# Mutating a minibinder against a folate receptor-like protein

The binder covered a mixed surface of aromatic loops, an acidic helix and a hydrophobic patch on a folate receptor-like domain-containing protein from Autobranchia. All structures and outcomes here were computed, not measured.

Target sequence: MDTLVKTSLFSGICSLVTLPYVVAETIGIQELQFCTFFNNRGPKPQPNLRNCTWFGKNSCCMQEEIDAEFSTMKPIPGASLTCQRYTNYFLCYICAPYQNSFYIRERLTVCEEFCDAWYDACRSAILKGSVISSLHKNGRDFCRSRSYEVDTVANQKCYMYDPQMKSMAPREQYFRFYSGLLTFIMLLVYVS

Starting binder: QDRDDEFDFAFRRLRRAFRKIDKNDDGGFDNKEDRKEYLKAMREFFYFRFPFFYDDDDDDFFR

A model of the two together, with the target as the first chain:
């Protein structure tokens, strides 16, 4: 009898103590945005972007910097419109206001889900005389062969762009969950 | 190997240009020559970092 009560109370107390630290670290990472590619400057509104326009409300880049990046772009033989579109999506990583989560110490981490979509879009294009599907077996290999690190979107440490992708659970749901958990724990302690 | 050396050189050059341009932390281009040098360093960096431009035949870029 005492063992079950002690285990329940101990587990609740440990959870209550550790939850604030986990939430604080997560909130700090999500709230703190700086542009690691651009010497840690802050992102700001760029309403006149002509490329990467989905970052126009909060951007690490300016149009002149995008122009510099895109000026080196040359189409490769056999690249479909979809291949070109995903290549353009990729190049916009310099504009992402959350790049401090995926561009660390000069290393770019791309989400495997993006690498897969990008590879699938470009698999029939010709690179150095060879079809991309013959050079690489999957999107992870495609990205890593270009010296990009690869992680899953779930870890929130990689670049991903998909205008149709649903956002992660809202922070309001996150706070509601923790508030409910705290209330439940306090009721358990009080009743016992 | 030659790609890694040229990338390292281009990257250091870009970082130096960033520091010159970003001294007042406003992200602006206050000095026209520093702005020109910075954008040139960006183009050179992206040439070596661009996924499909990076091959052994780079004559078209520098012609």
């Amino acid at each position: 009898m005492d063992t079950l009560v002690k285990t329940s109370l101990f587990s609740g107390i440990c959870s209550l103590v550790t939850l604030p630290y986990v939430v604080a670290e997560t909130i700090g990472i999500q709230e703190l945005q700086f542009c690691t590619f651009f010497n840690n400057r802050g992102p700001k509104p760029q309403p006149n972007l002509r490329n990467c326009t989905w970052f126009g409300k909060n951007s690490c880049c300016m149009q002149e910097e995008i122009d510099a990046e895109f000026s080196t772009m040359k189409p490769i033989p056999g690249a479909s419109l979809t291949c070109q579109r995903y290549t353009n999506y990729f190049l916009c990583y310099i504009c992402a206001p959350y790049q401090n989560s995926f561009y660390i110490r000069e290393r770019l981490t791309v989400c495997e889900e993006f690498c897969d979509a990008w590879y699938d879009a470009c698999r029939s294009a010709i690179l150095k005389g060879s079809v991309i599907s013959s050079l690489h077996k999957n999107g992870r290999d495609f990205c890593r062969s270009r010296s990009y690190e690869v992680d899953t979107v779930a870890n929130q440490k990689c670049y991903m762009y998909d205008p149709q992708m649903k956002s992660m659970a809202p922070r309001e749901q996150y706070f509601r969950f923790y508030s409910g958990l705290l209330t439940f724990i306090m009721l358990l302690v009080y009743v016992s | 190997q030659d790609r890694d050396d040229e990338f390292d050189f281009a990257f250091r050059r870009l970082r130096r240009a960033f520091r010159k341009i970003d001294k007042n932390d406003d992200g602006g281009f206050d000095n026209k020559e520093d702005r020109k040098e910075y954008l040139k360093a960006m183009r050179e960096f992206f040439y070596f970092r661009f996924p499909f431009f990076y091959d052994d035949d780079d004559d078209d870029f520098f012609r």

In this 63-residue minibinder, helix 1 lay against target F37, F38, N39 and E106, helix 2 ran along target E64 to E69, and the following loop reached toward target W118. Residues belong to the binder unless marked as the target's.

## Trial 1

L39N replaced a helix 2 leucine resting on target E64, R49T an arginine grazing target R146, and D56Y a free loop residue. If tested, this variant should fall far behind the starting design. No reliable pose emerged, so contacts could not explain the loss.

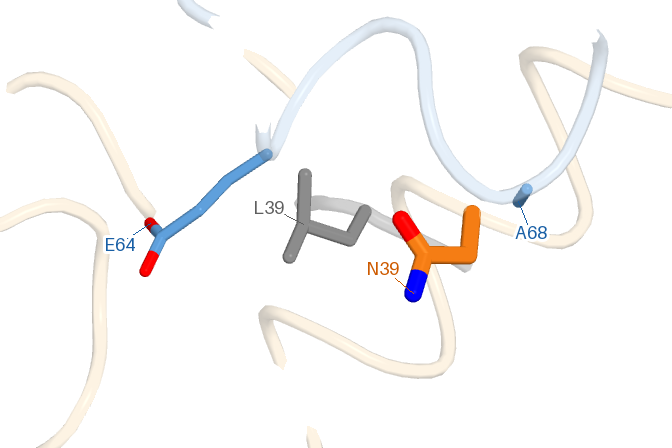
L39N near target E64 and A68, with the old side chain gray, the new one orange and target residues blue. The close-ups each come from a single predicted structure, whose polar contacts are dashed; the text goes by what most predictions agree on, which may be fewer bonds.

## Trial 2

F18Y, R35W, F50I and Y54F altered residues that met target F37 to N39, paired with target E64, touched target M73 and grazed target R146, respectively. Together they weakened the predicted interaction and were dropped. The binder shifted, W35 could not keep the salt bridge, and P51 left target F90, W118 and R146. Either loss may have mattered.

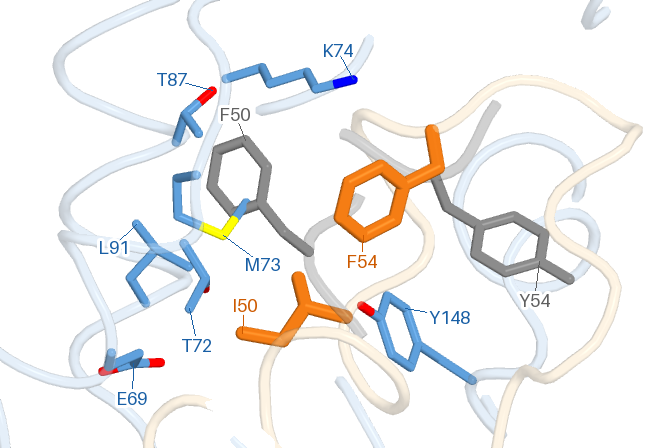
Y54F and F50I with target T72, M73, K74 and L91.

## Trial 3

R15K and F45Y changed residues near target F37, while F52E replaced a loop phenylalanine lying against target I76, W118 and L127. With these applied, predicted binding was enhanced, and the variant became the current lead. In a shifted pose, E52 formed a salt bridge with target R146, and Y45 and R49 bonded to target E106. These polar pairings may have outweighed the lost hydrophobic packing.

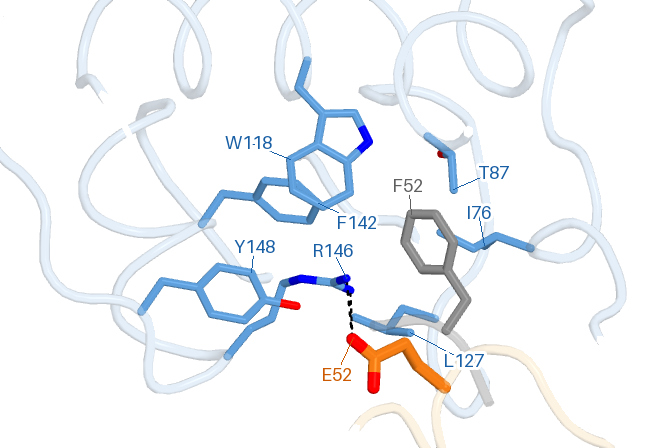
F52E with target I76, W118, L127 and R146.

## Trial 4

L14Y changed a residue skimming target F37, Y45F removed the hydroxyl bonded to target E106, and F50Q replaced a ring among target F90, L91 and Y93. The computed consequence was far worse binding. Y14 and Q50 made hydrogen bonds, but position 50 lost its packing and R49 its salt bridge. Glutamine probably suited that hydrophobic patch poorly.

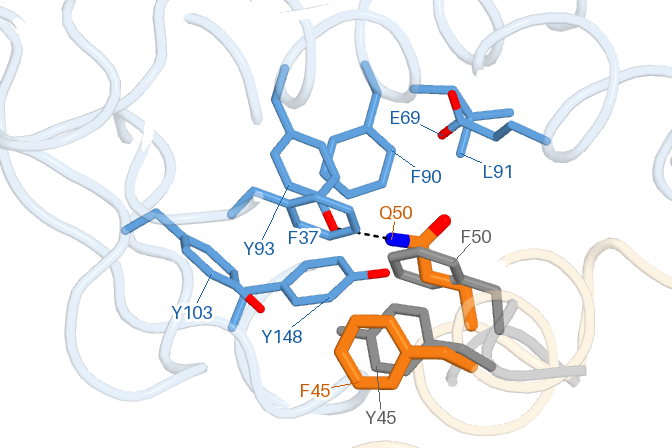
F50Q and Y45F with target F37, F90, L91 and Y93.

## Trial 5

F11Q, F18L and D22Q changed the helix 1 face beside target E106 and F37 to N39, and F53L a loop residue against target M73 and L91. This binder was predicted to engage more tightly than the current lead, and replaced it. Q11 hydrogen-bonded to target E106 and Q22 to the target F38 backbone, while K15 paired with target E106. Since L53 kept the old contacts, better polar matching along helix 1 was a plausible cause.

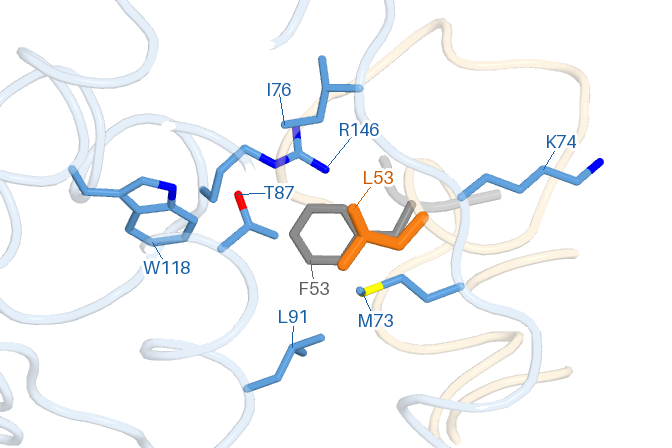
F53L with target M73, K74, I76, T87 and L91.

## Trial 6

L14N, Y38F and F46M altered contacts with target F37, E65 and I94, respectively, and R63K changed the free terminus. In a test, the variant should trail the current lead. The pose moved, N14 disengaged, F38 lacked the hydrogen bond to target E65, and M46 missed target I94. Each could have contributed.

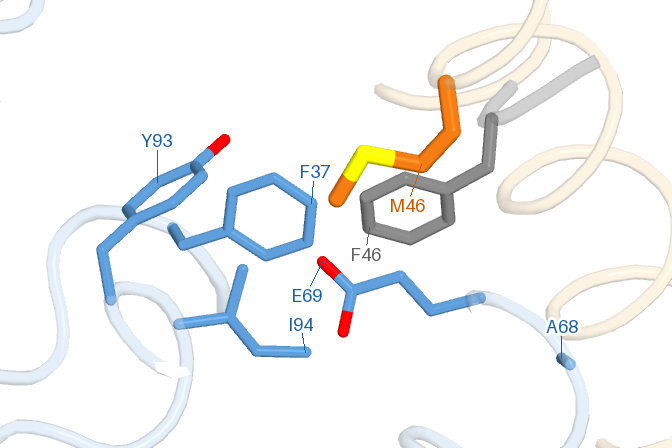
F46M with target F37, E69 and I94.

## Trial 7

F29H replaced a ring against target M62, E64 and E65, R35G removed a salt bridge to target E64, and Y45I replaced a ring on target F37. The combination greatly weakened the predicted interaction. No dependable pose was available to explain this, although glycine may have destabilized helix 2.

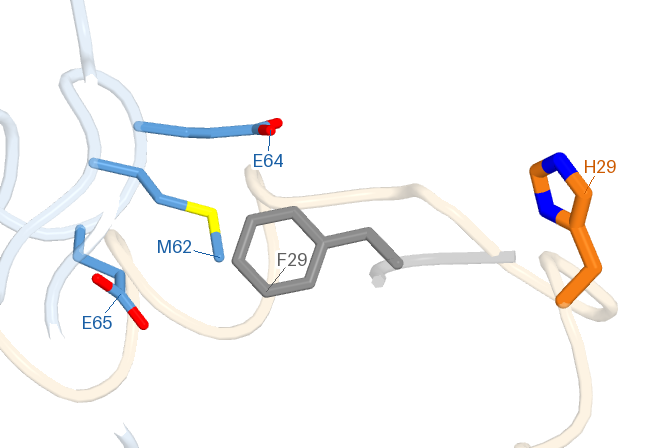
F29H, laid onto the earlier design's pose, with target M62, E64 and E65.

## Trial 8

D30E, D60K and F61N changed loop residues without lasting target contacts. With all three applied, predicted binding was roughly maintained, and the current lead stayed. The new side chains also remained free, which probably explained the tolerance.

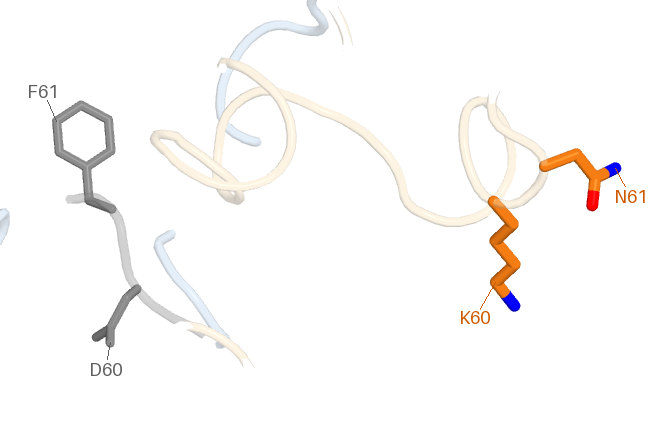
F61N and D60K, with the old binder laid onto the new pose and no target residue close enough to draw.

## Trial 9

Y45F altered the ring on target F37, alongside D59E and F61L in the free tail. Computed binding held about steady, and none was kept. F45 preserved the packing. The hydroxyl, no longer bonded to target E106 since trial 5, appeared dispensable.

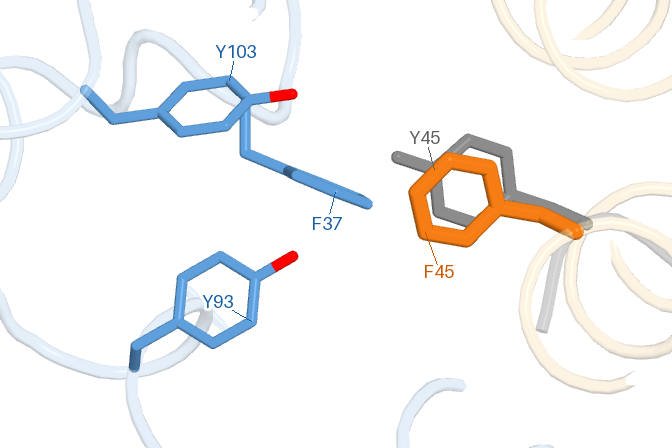
Y45F with target F37, Y93 and Y103.

## Trial 10

K15N and Q22S shortened residues bonded to target E106 and F38, and M42K put a charge where methionine met target F37 and E65. This binder was expected to engage less tightly than the current lead. K42 gained a salt bridge to target E69 but left target F37, and N15 reduced a salt bridge to a hydrogen bond. The new charge pair apparently did not offset these losses.

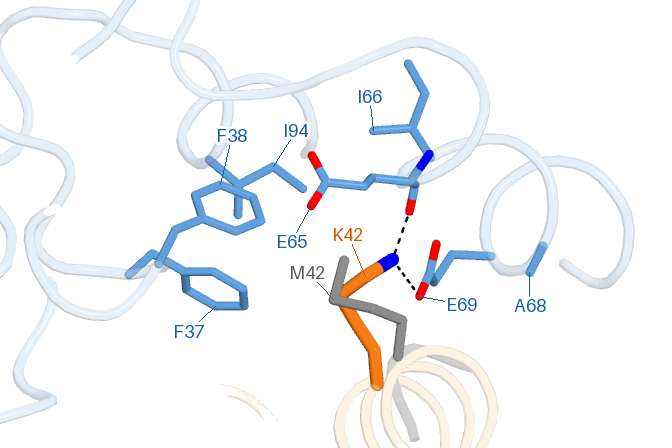
M42K with target F37, E65 and E69.

## Trial 11

R43K changed a residue resting on target A68, while D59E, F61E and R63Q changed the unengaged tail. If tested, the variant should finish about level with the current lead, which was retained. K43 still met target A68, suggesting that either long basic side chain served.

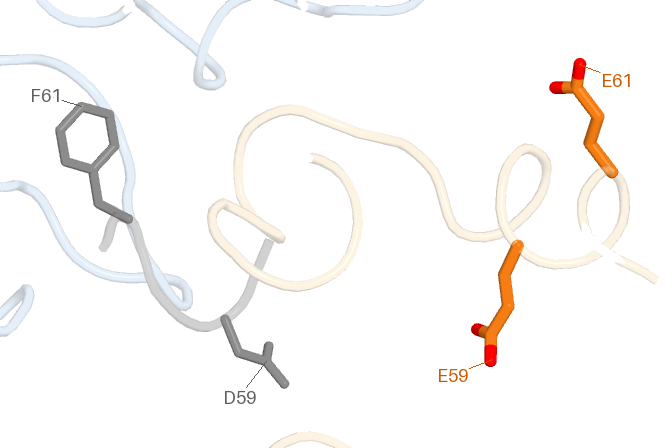
F61E and D59E, with the old binder laid onto the new pose and no target residue within drawing range.

## Trial 12

Y45N removed the ring on target F37, accompanied by F61Y and R63A in the free tail. The set weakened the modelled interaction. N45 only grazed target F37, and in the shifted pose F50 left target F90 and Y93. Given the tail's earlier tolerance, the missing ring was the likeliest cause.

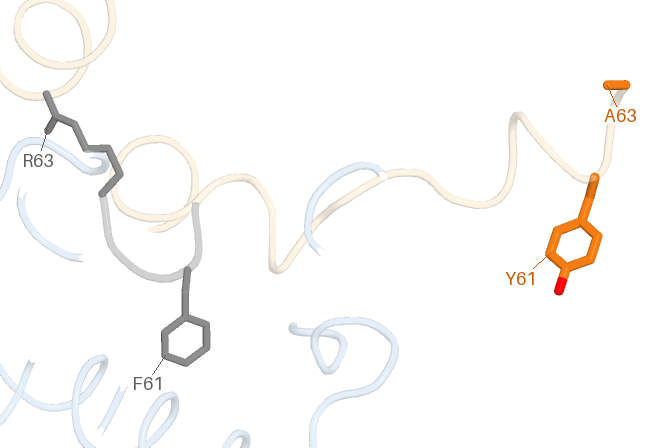
F61Y and R63A, with the old binder laid onto the new pose and no target residue near enough to show.

## Trial 13

Q11R replaced a hydrogen-bond partner of target E106, F46Q a ring against target F37, E69 and I94, and Y54W a tyrosine bonded to the target E69 backbone. With these applied, predicted binding was sharply reduced. Q46 bonded to target E69 but lost both hydrophobic partners, while R11 and W54 packed without the former hydrogen bonds. Lost nonpolar contact at position 46 plausibly contributed.

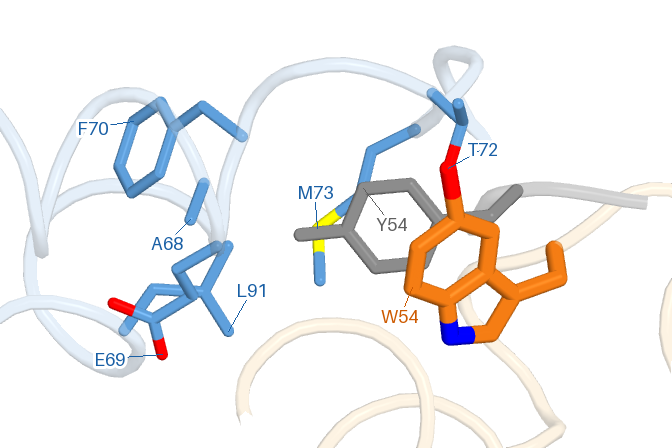
Y54W with target E69, T72 and M73.

## Trial 14

Y38S removed a tyrosine bonded to target E65, F46Y added a hydroxyl to the ring against target I94, and D56S removed a salt bridge to target K74. The predicted result was much poorer binding. Neither serine engaged, and Y46, like Q46, bonded to target E69 while leaving target F37 and I94. This again suggested, without isolating it, a nonpolar preference at position 46.

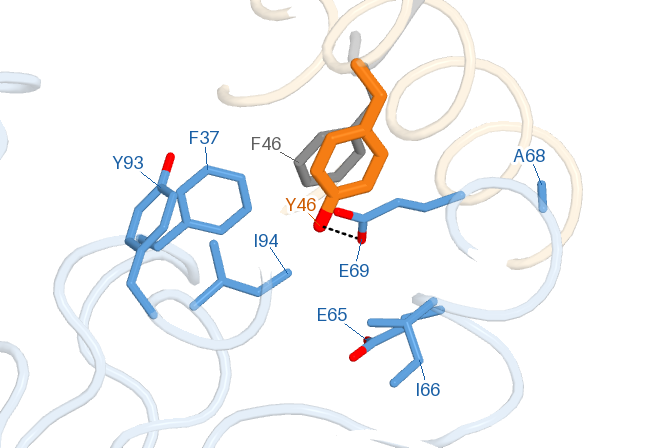
F46Y with target F37, E69 and I94.

## Trial 15

L14R and M42L changed two residues on target F37, and F50M replaced the ring among target F90, L91 and Y93. This binder was predicted to engage more tightly and became the current lead. In a shifted pose, R14 still lay on target F37, hydrogen-bonded to its backbone and to target Y103, and paired with target E106. L42 added target A68, and M50 moved to target W118 and R146. Arginine's long stem and charged tip seemed well matched to this aromatic and acidic site, although no mutation was tried alone.

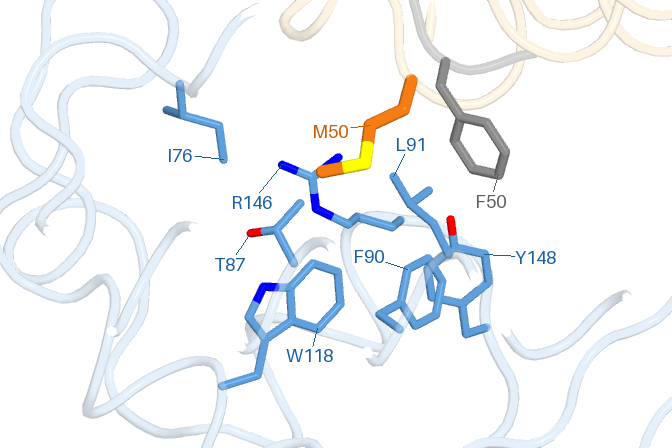
F50M with target F90, L91, W118 and R146.

## Trial 16

R3P and N24A changed residues off the interface, and R43Q neutralized the arginine on target A68. If tested, this variant should come out behind the current lead. Q43 kept its contact, but the binder shifted and Q11 lost its bonds to target Y103 and E106. The contacts did not reveal which mutation caused the movement.

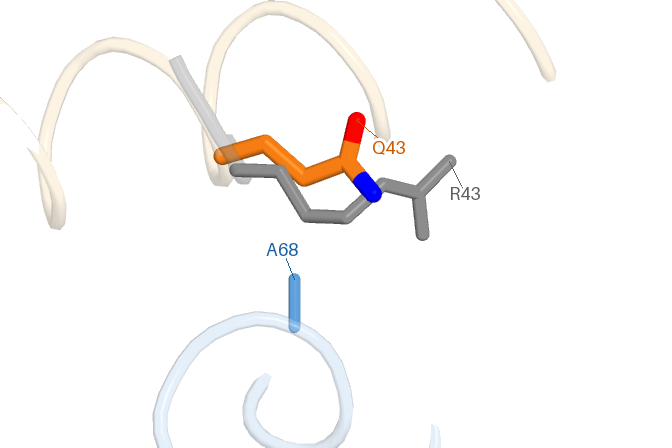
R43Q with target A68.

## Trial 17

D26P and D60E altered unengaged residues, and Y45F again changed the ring on target F37. They left the predicted interaction essentially unchanged and were not kept. F45 packed as tyrosine had, consistent with trial 9.

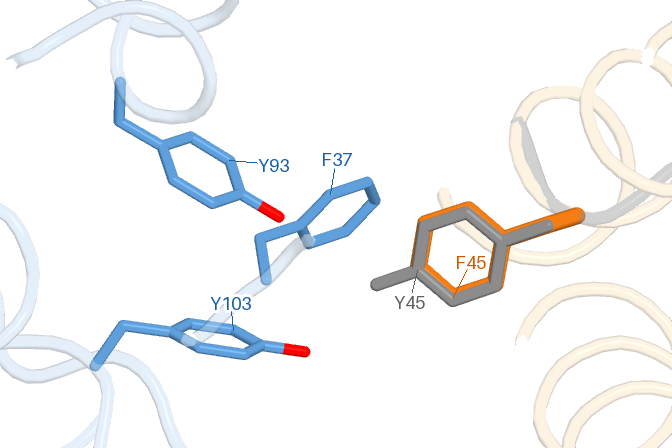
Y45F beside target F37, Y93 and Y103.

## The resulting design

The best design came from trial 15 and was predicted to bind far better than the start. It carried F11Q, L14R, R15K, F18L, D22Q, M42L, F45Y, F50M, F52E and F53L.

Final sequence: QDRDDEFDFAQRRRKRALRKIQKNDDGGFDNKEDRKEYLKALREYFYFRMPELYDDDDDDFFR

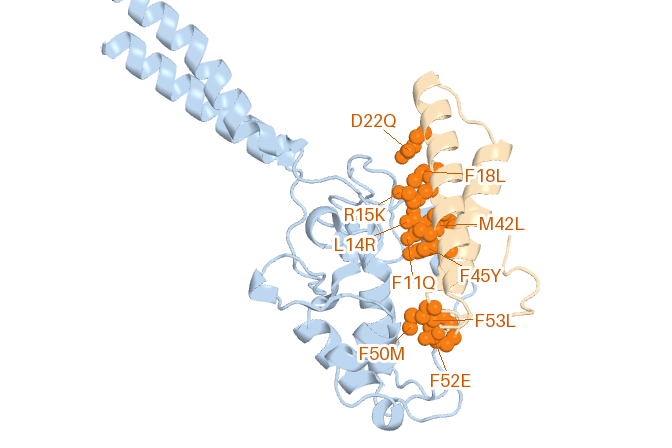
The final complex, with the target pale blue, the binder pale orange and side chains differing from the start as orange spheres.

## What the target wants from a binder

Because mutations came in groups, preferences at single positions were inferred. On helix 1, the predictions favored hydrogen-bond donors and positive charge (Q11, R14, K15) around target E106, with L18 and Q22 at target F38. Along the target's acidic helix, they favored basic R35, hydrogen-bonding Y38 and nonpolar residues at 39 and 42, followed by an aromatic ring at 45 for target F37 and phenylalanine at 46 for target I94. In the loop, they favored hydrophobic M50 and L53, Y54 bonded to the target backbone, and acidic E52 and D55 opposite target R146 and K74. Positions 59 to 63 appeared tolerant.

The predictions argued against polar replacements at 39, 42, 46 or 50, even where these made new bonds, and against losing the ring at 45 or the salt bridge at 35. Hydrophobicity alone was no guarantee, since variants carrying M46 or I50 also fell behind.